The target was the transcriptional repressor NrdR from Gammaproteobacteria, a regulator of ribonucleotide reductase genes.

Target sequence: MYCPFCHAEETKVVDSRLVADGAQVRRRRECLECHERFTTFETAELIMPLIIKRDGRREPFHIDNLRSGMLRALEKRPVSVDDLEKAIISITEEIRRRGEREIDSQVVGELVMKELFRLDHVAYVRFASVYKRFKDVSDFRQTIDQMKNEDKEKS

The starting binder, a 63-residue minibinder: NENEETLALLDEVEEDRQDQLADLEELIEAGEADEEDEALARFYARMIGITRRLKAQIRAEMQ

Here is the predicted structure of the unmutated complex.
Amino acid sequence: MYCPFCHAEETKVVDSRLVADGAQVRRRRECLECHERFTTFETAELIMPLIIKRDGRREPFHIDNLRSGMLRALEKRPVSVDDLEKAIISITEEIRRRGEREIDSQVVGELVMKELFRLDHVAYVRFASVYKRFKDVSDFRQTIDQMKNEDKEKS
Amino acid sequence: NENEETLALLDEVEEDRQDQLADLEELIEAGEADEEDEALARFYARMIGITRRLKAQIRAEMQ
């Protein structure tokens, strides 16, 4: 792997550890020329479906987009990074398990809302307000009613 | 009860949006806000109003 600082062609691994419940390998690397140290992560690349956007365009599923959206919803909320990453894994596994070549972005949004409901109800409302494009009290009431129904089913 | 839990959640949602709006208002006063920041501030202000109206509706239903 090339050094990101001086572009020397060789770096050496000085430490490797399993992280994210064994889903990633974290490596500490050192450049053989400039001696700068940096960290890399190795993750399995799985075949994921195309996402059908609201305008009809298709784009590849990117886990980083999912992570960014959930981070915005959970900003300043009392939810650990570990719980966030577990939720991202759960969503990604569900998408892969469906075995579909293409999925509607609405499906991804619903999976995200399901995980946020479990993690933090304020984050759920944050995400829902943008995702469902709340315009008035009625839209917000509908979301609250949906949350009440999910609580009743779990009881 | 369920309505009391809902009102507590809505109080927290309102406070959360107020904090986000206050941050944007500081940027606007400093002249550092762009058009996206101003649009987001209007969105948060609208969401605060909607949240307050929903709380009022729920309180009326409890009486």
């Amino acid at each position: 792997m090339y050094c990101p600082f001086c572009h020397a062609e060789e770096t050496k691994v000085v430490d490797s550890r399993l992280v994210a419940d064994g889903a990633q390998v974290r490596r500490r690397r050192e450049c053989l020329e400039c001696h700068e140290r940096f960290t890399t992560f190795e993750t399995a690349e799985l075949i994921m479906p195309l996402i059908i956007k609201r305008d009809g365009r298709r784009e590849p599923f990117h886990i980083d987009n999912l992570r960014s959206g959930m981070l915005r919803a959970l900003e300043k909320r009392p939810v650990s990074v570990d719980d966030l990453e577990k939720a991202i894994i759960s969503i990604t596994e569900e998408i892969r398990r469906r075995g579909e070549r293409e999925i509607d972005s609405q499906v991804v949004g619903e999976l995200v809302m399901k995980e946020l409901f479990r993690l933090d109800h304020v984050a759920y409302v944050r995400f829902a307000s943008v995702y469902k494009r709340f315009k008035d009290v009625s839209d917000f009431r509908q979301t609250i009613d949906q949350m009440k129904n999910e609580d009743k089913e779990k009881s | 009860n369920e309505n009391e839990e809902t009102l507590a959640l809505l109080d927290e949602v309102e406070e959360d949006r107020q904090d986000q709006l206050a941050d944007l208002e500081e940027l606007i006063e400093a002249g550092e806000a762009d058009e996206e920041d101003e649009a987001l501030a209007r969105f948060y202000a609208r969401m605060i109003g909607i949240t307050r109206r929903l709380k009022a509706q729920i309180r009326a239903e409890m009486q």

The site on the target combined a largely hydrophobic helical surface (V122, V125, V130, V137, F140, I144 and M147) with the basic residues K76, R77, R126 and R141 and a loop running from F134 to D136. The binder met it with two helices. All structures and binding effects described here were computed, not measured, and may be mistaken. Each mutant was built on, and compared with, the best design so far, termed the incumbent.

## Mutant 1: I50Y

I50, in the binder's second helix, rested against the target's D136, V137 and F140. With I50Y, predicted binding was essentially unchanged, and the mutation was not kept. Tyrosine preserved those contacts and added a hydrogen bond to the K135 backbone, apparently without net benefit.

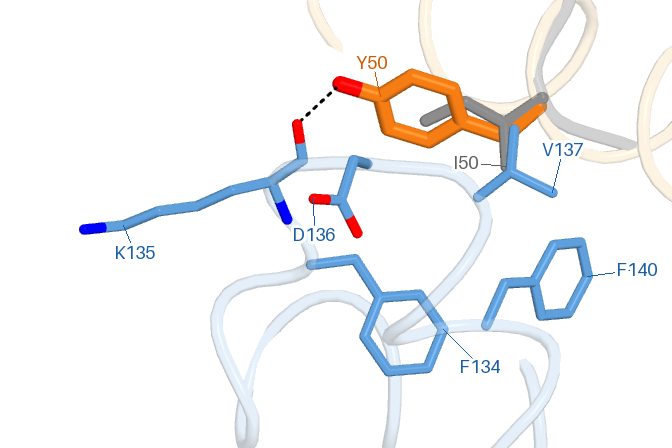
I50Y beside target residues F134 to V137 and F140, with the old side chain gray, the new one orange and the target blue. Only one of the repeated predictions is pictured each time, with dashes for its possible hydrogen bonds; only those that persist from model to model count as bonds in the text.

## Mutant 2: E12Y/I50F

The binder's E12 formed a salt bridge with R77 and touched V122, while I50 lay against V137 and F140. E12Y/I50F was predicted to diminish binding greatly and was discarded. No reliable binding arrangement emerged. Since position 50 had accepted an aromatic ring, loss of the E12 charge was the likelier cause, although it was not isolated.

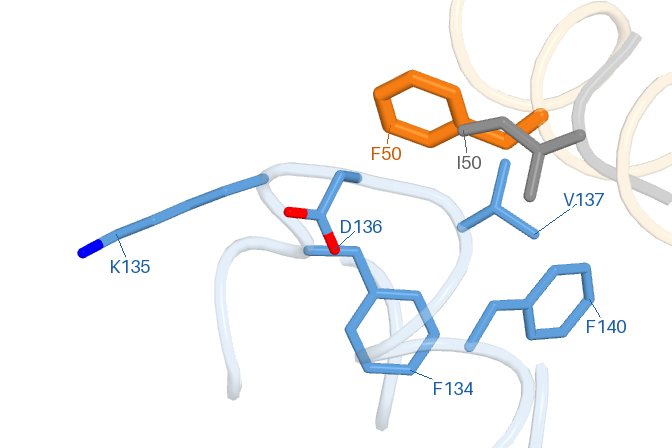
I50F with target residues F134 to V137 and F140.

## Mutant 3: E2Q/Q57E

The binder's E2 only grazed K148 and K152, and Q57 was hydrogen-bonded to R141. E2Q/Q57E scored level with the incumbent, which stayed. Q2 remained peripheral, and E57 made a salt bridge with R141. That arginine already paired with the binder's E61, so another acid may have added little.

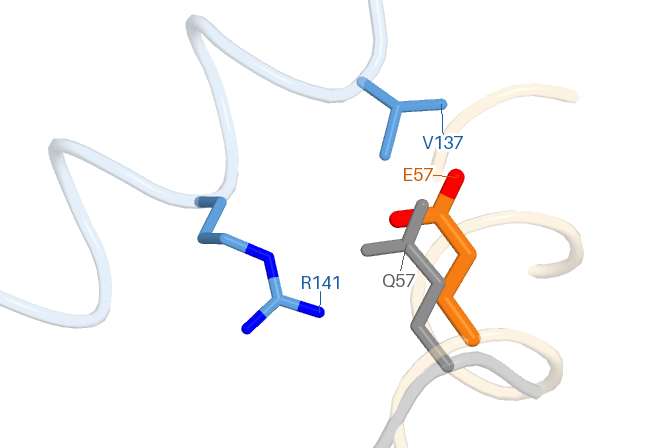
Q57E near the target's V137 and R141.

## Mutant 4: D16E

D16, in the binder's first helix, touched V122 and formed a salt bridge with R126. The predicted effect of D16E was strongly negative, and aspartate was retained. The complex could not be modelled with confidence. As the charge was unchanged, the extra methylene probably put the carboxylate out of position.

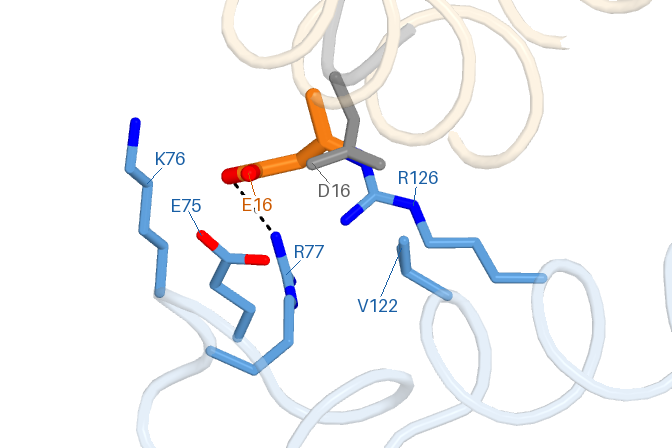
D16E among target residues E75, K76, R77, V122 and R126.

## Mutant 5: L9I

The binder's L9 sat against H121, V122 and M147. L9I ranked worse and was dropped. Its placement on the target was uncertain, but isoleucine branches close to the backbone and may have reached this hydrophobic patch less well.

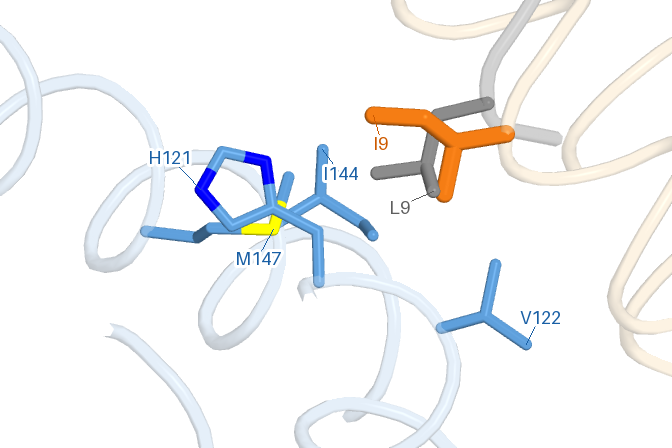
L9I with the target's H121, V122, I144 and M147.

## Mutant 6: L54E

L54 of the binder lay across V137, F140 and R141. L54E was predicted to be damaging and was rejected. The model gave no dependable complex. Although R141 offered a possible partner, placing a carboxylate against valine and phenylalanine probably cost more than any pairing could repay.

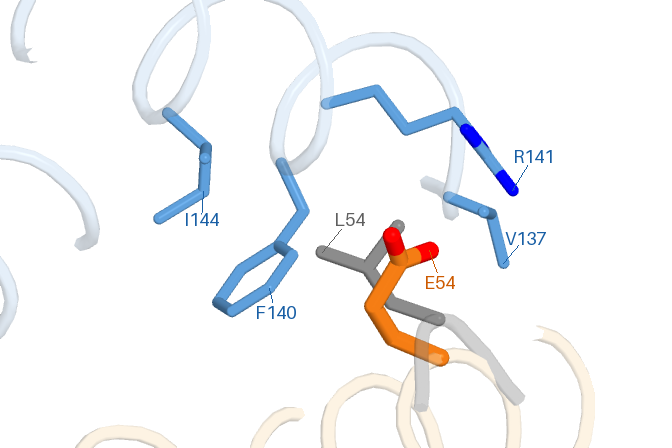
L54E beside target residues V137, F140, R141 and I144.

## Mutant 7: D16R/I50M

This mutant changed both the binder's D16, paired with R126, and I50, which contacted D136, V137 and F140. D16R/I50M scored below the incumbent and was set aside. With no trustworthy model of the complex, the cause could only be inferred. An arginine facing R126 would replace attraction with repulsion, though methionine may also have contributed.

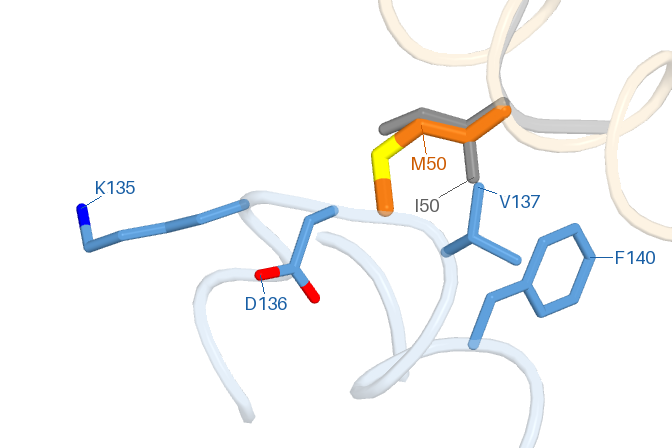
I50M, laid onto the earlier design's pose, with target residues K135, D136, V137 and F140.

## Mutant 8: E2D

E2, near the binder's amino terminus, made only glancing contact with K148 and K152. E2D was predicted to be tolerated but brought no gain, so glutamate stayed. The shorter acid brushed K148 alone, consistent with a position that contributed little.

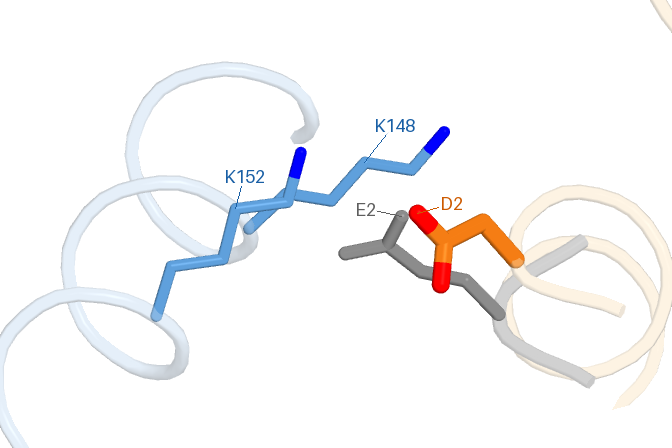
E2D near the target's K148 and K152.

## Mutant 9: L9F

The binder still carried L9 against H121, V122 and M147. L9F was predicted to boost binding and became the incumbent. Phenylalanine kept these contacts and extended to V125 and I144, suggesting that the ring filled hydrophobic space that leucine had left open. Elsewhere in the binder, D16 gained a salt bridge with R77, and M47 lost contact with S129.

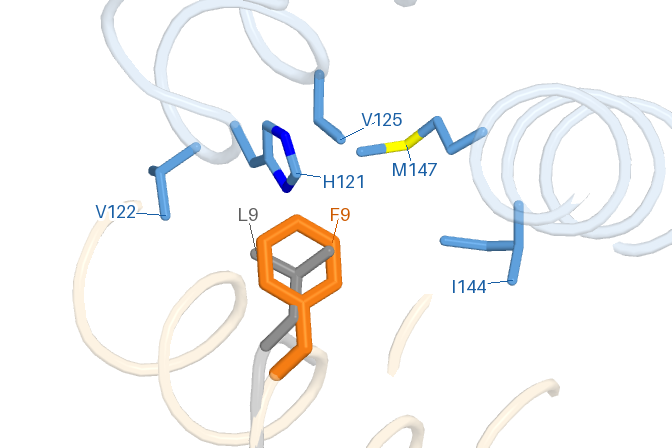
L9F among target residues H121, V122, V125, I144 and M147.

## Mutant 10: E12Q/I50Q

In the incumbent, E12 paired with R77, and I50 covered D136, V137 and F140. The predicted effect of E12Q/I50Q was negative, and neither mutation was kept. Q12 lost the salt bridge and scarcely reached V122, Q50 lost F140, and the binder's M47 parted from F134. Either the missing charge or the poorer hydrophobic cover could have been responsible.

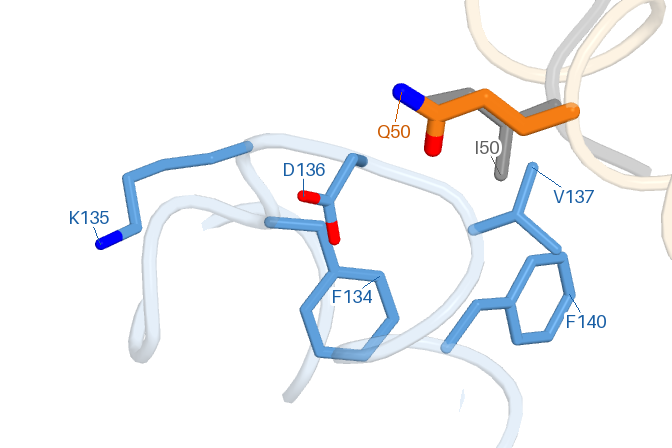
I50Q with target residues F134 to V137 and F140.

## Mutant 11: R17Q/I50Y

The binder's R17 leaned against R126 and hydrogen-bonded to S129, while I50 lay beside V137 and F140. R17Q/I50Y ranked better, and both mutations were carried forward. Q17 gave up the arginine's contacts and only skimmed F140. Y50 bonded to the K135 backbone but no longer touched F140, and D16 lost its bridge to R77. Because I50Y alone had been neutral in the starting design, relief of repulsion between R17 and R126 was a plausible but unproven explanation.

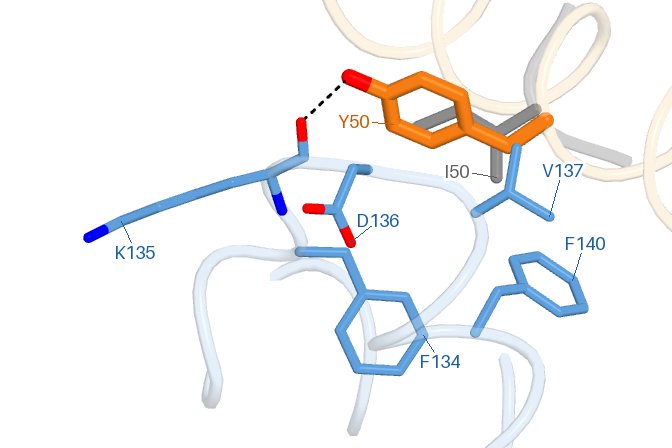
I50Y beside target residues F134 to V137 and F140.

## Mutant 12: F9Y/D19Y

The binder's F9 occupied the patch around V122, V125 and I144, and D19 now formed a salt bridge with K76. F9Y/D19Y scored far below the incumbent and was abandoned. Y9 hydrogen-bonded to the H121 backbone but lost V122, and the binder's V13 lost V125. Y19 met K76 through a hydrogen bond instead of a charge pair. The hydroxyl at position 9 may have disturbed the hydrophobic fit, but the two effects could not be separated.

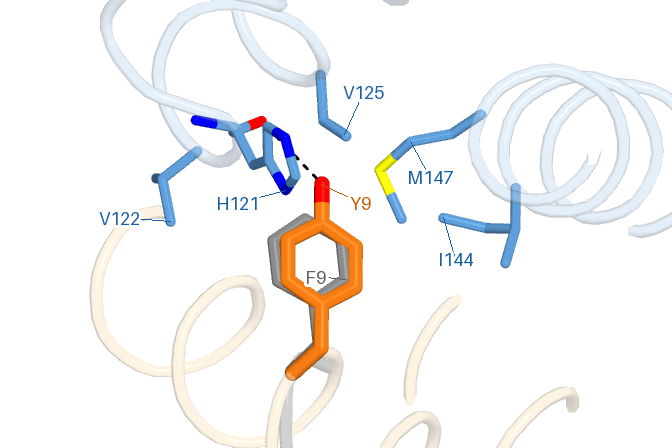
F9Y with the target's H121, V122, V125, I144 and M147.

## Mutant 13: D19S/Y50I

The binder's D19 was paired with K76, and Y50 contacted K135, D136 and V137. D19S/Y50I was predicted to be advantageous and replaced the incumbent. Serine held K76 through a hydrogen bond, and the restored isoleucine recovered F140. The binder's M47 also reached F140, and E2 formed a salt bridge with K148. Fuller burial of F140 may have helped, though neither mutation could be credited alone.

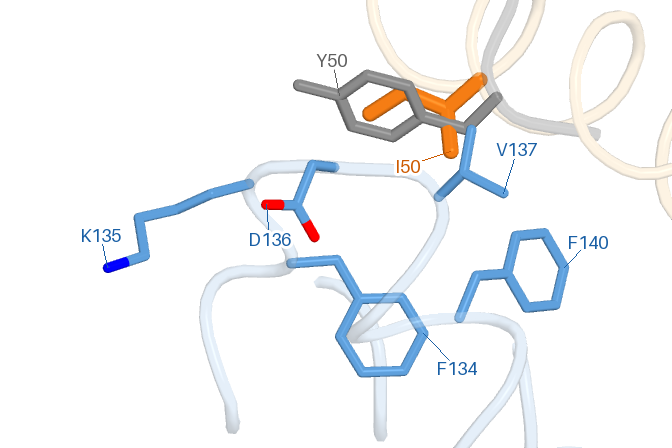
Y50I near target residues F134 to V137 and F140.

## Mutant 14: F9M

F9 of the binder spanned H121, V122, V125, I144 and M147. F9M was predicted to diminish binding, so phenylalanine remained. Methionine made only faint contact with V125, I144 and M147, while the binder's E2 and Q20 lost K148 and R126, respectively. A slender, flexible chain probably could not fill the space as the ring had.

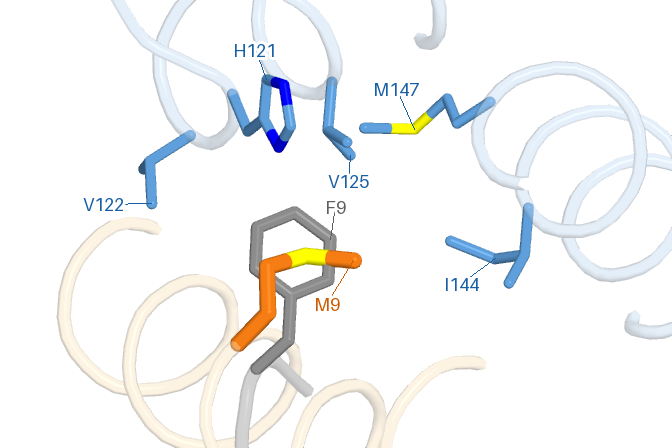
F9M among target residues H121, V122, V125, I144 and M147.

## Mutant 15: E15A

The binder's E15 had no persistent partner on the target. The predicted effect of E15A was neutral, and it was not adopted. Alanine likewise made no lasting contact, as expected outside the interface.

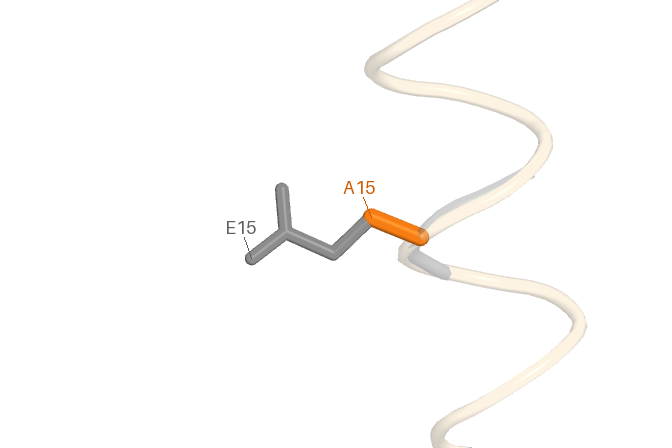
E15A, with no target residue close enough to be drawn.

## Mutant 16: L54I

The binder's L54 still rested on V137, F140 and R141. L54I ranked worse, leaving the incumbent in place. Isoleucine touched the same residues, but the binder's L10 lost F140 and M47 lost S129, while E2 gained a salt bridge with K152. The altered branching may have shifted how both helices sat.

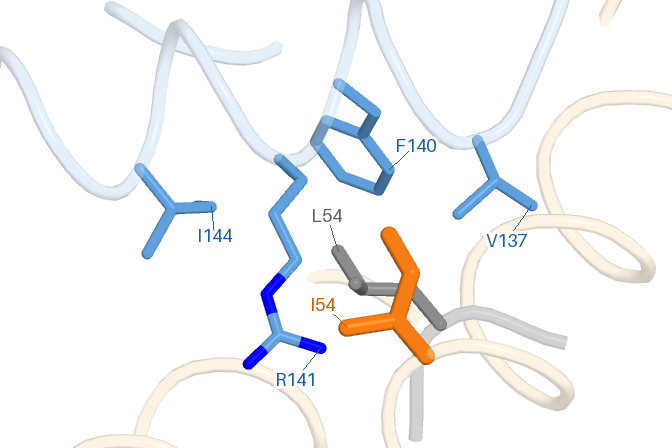
L54I with the target's V137, F140, R141 and I144.

## The resulting design

The best design was mutant 13, which differed from the start by L9F/R17Q/D19S. It ranked far better than the starting binder in predicted binding, and its interface was modelled with confidence.

Final sequence: NENEETLAFLDEVEEDQQSQLADLEELIEAGEADEEDEALARFYARMIGITRRLKAQIRAEMQ

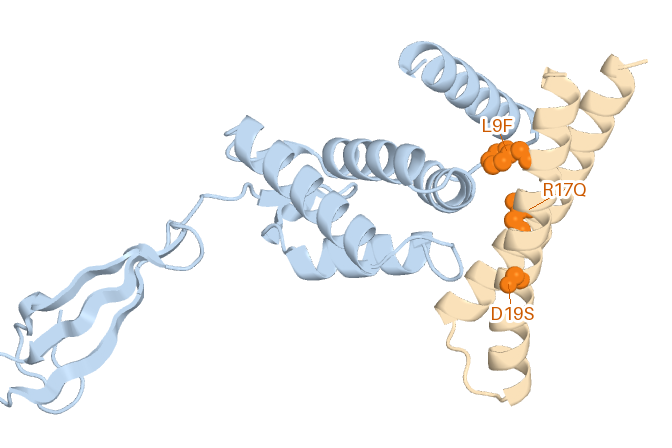
The whole final complex, with the target pale blue, the binder pale orange and the side chains that differ from the start as orange spheres.

The predictions favored a hydrophobic core with closely fitted side chains. At binder position 9, phenylalanine best suited the patch around the target's V122, V125 and I144, whereas isoleucine and methionine lost ground and tyrosine was suspect. Position 54 preferred leucine to glutamate or isoleucine. Isoleucine at position 50 helped cover V137 and F140, although tyrosine was tolerated. The binder's L10, V13, F43, M47 and T51 completed this surface but were not varied.

Around the core, the predictions favored acids facing the target's arginines: specifically aspartate at position 16 for R126, and probably glutamate at position 12 for R77. Glutamine at 17 and serine at 19 were favored only as parts of double mutants, while positions 2, 15 and 57 were indifferent to the changes tried. The models argued against charge in the hydrophobic core, against lengthening D16 and, more tentatively, against positive residues beside R126.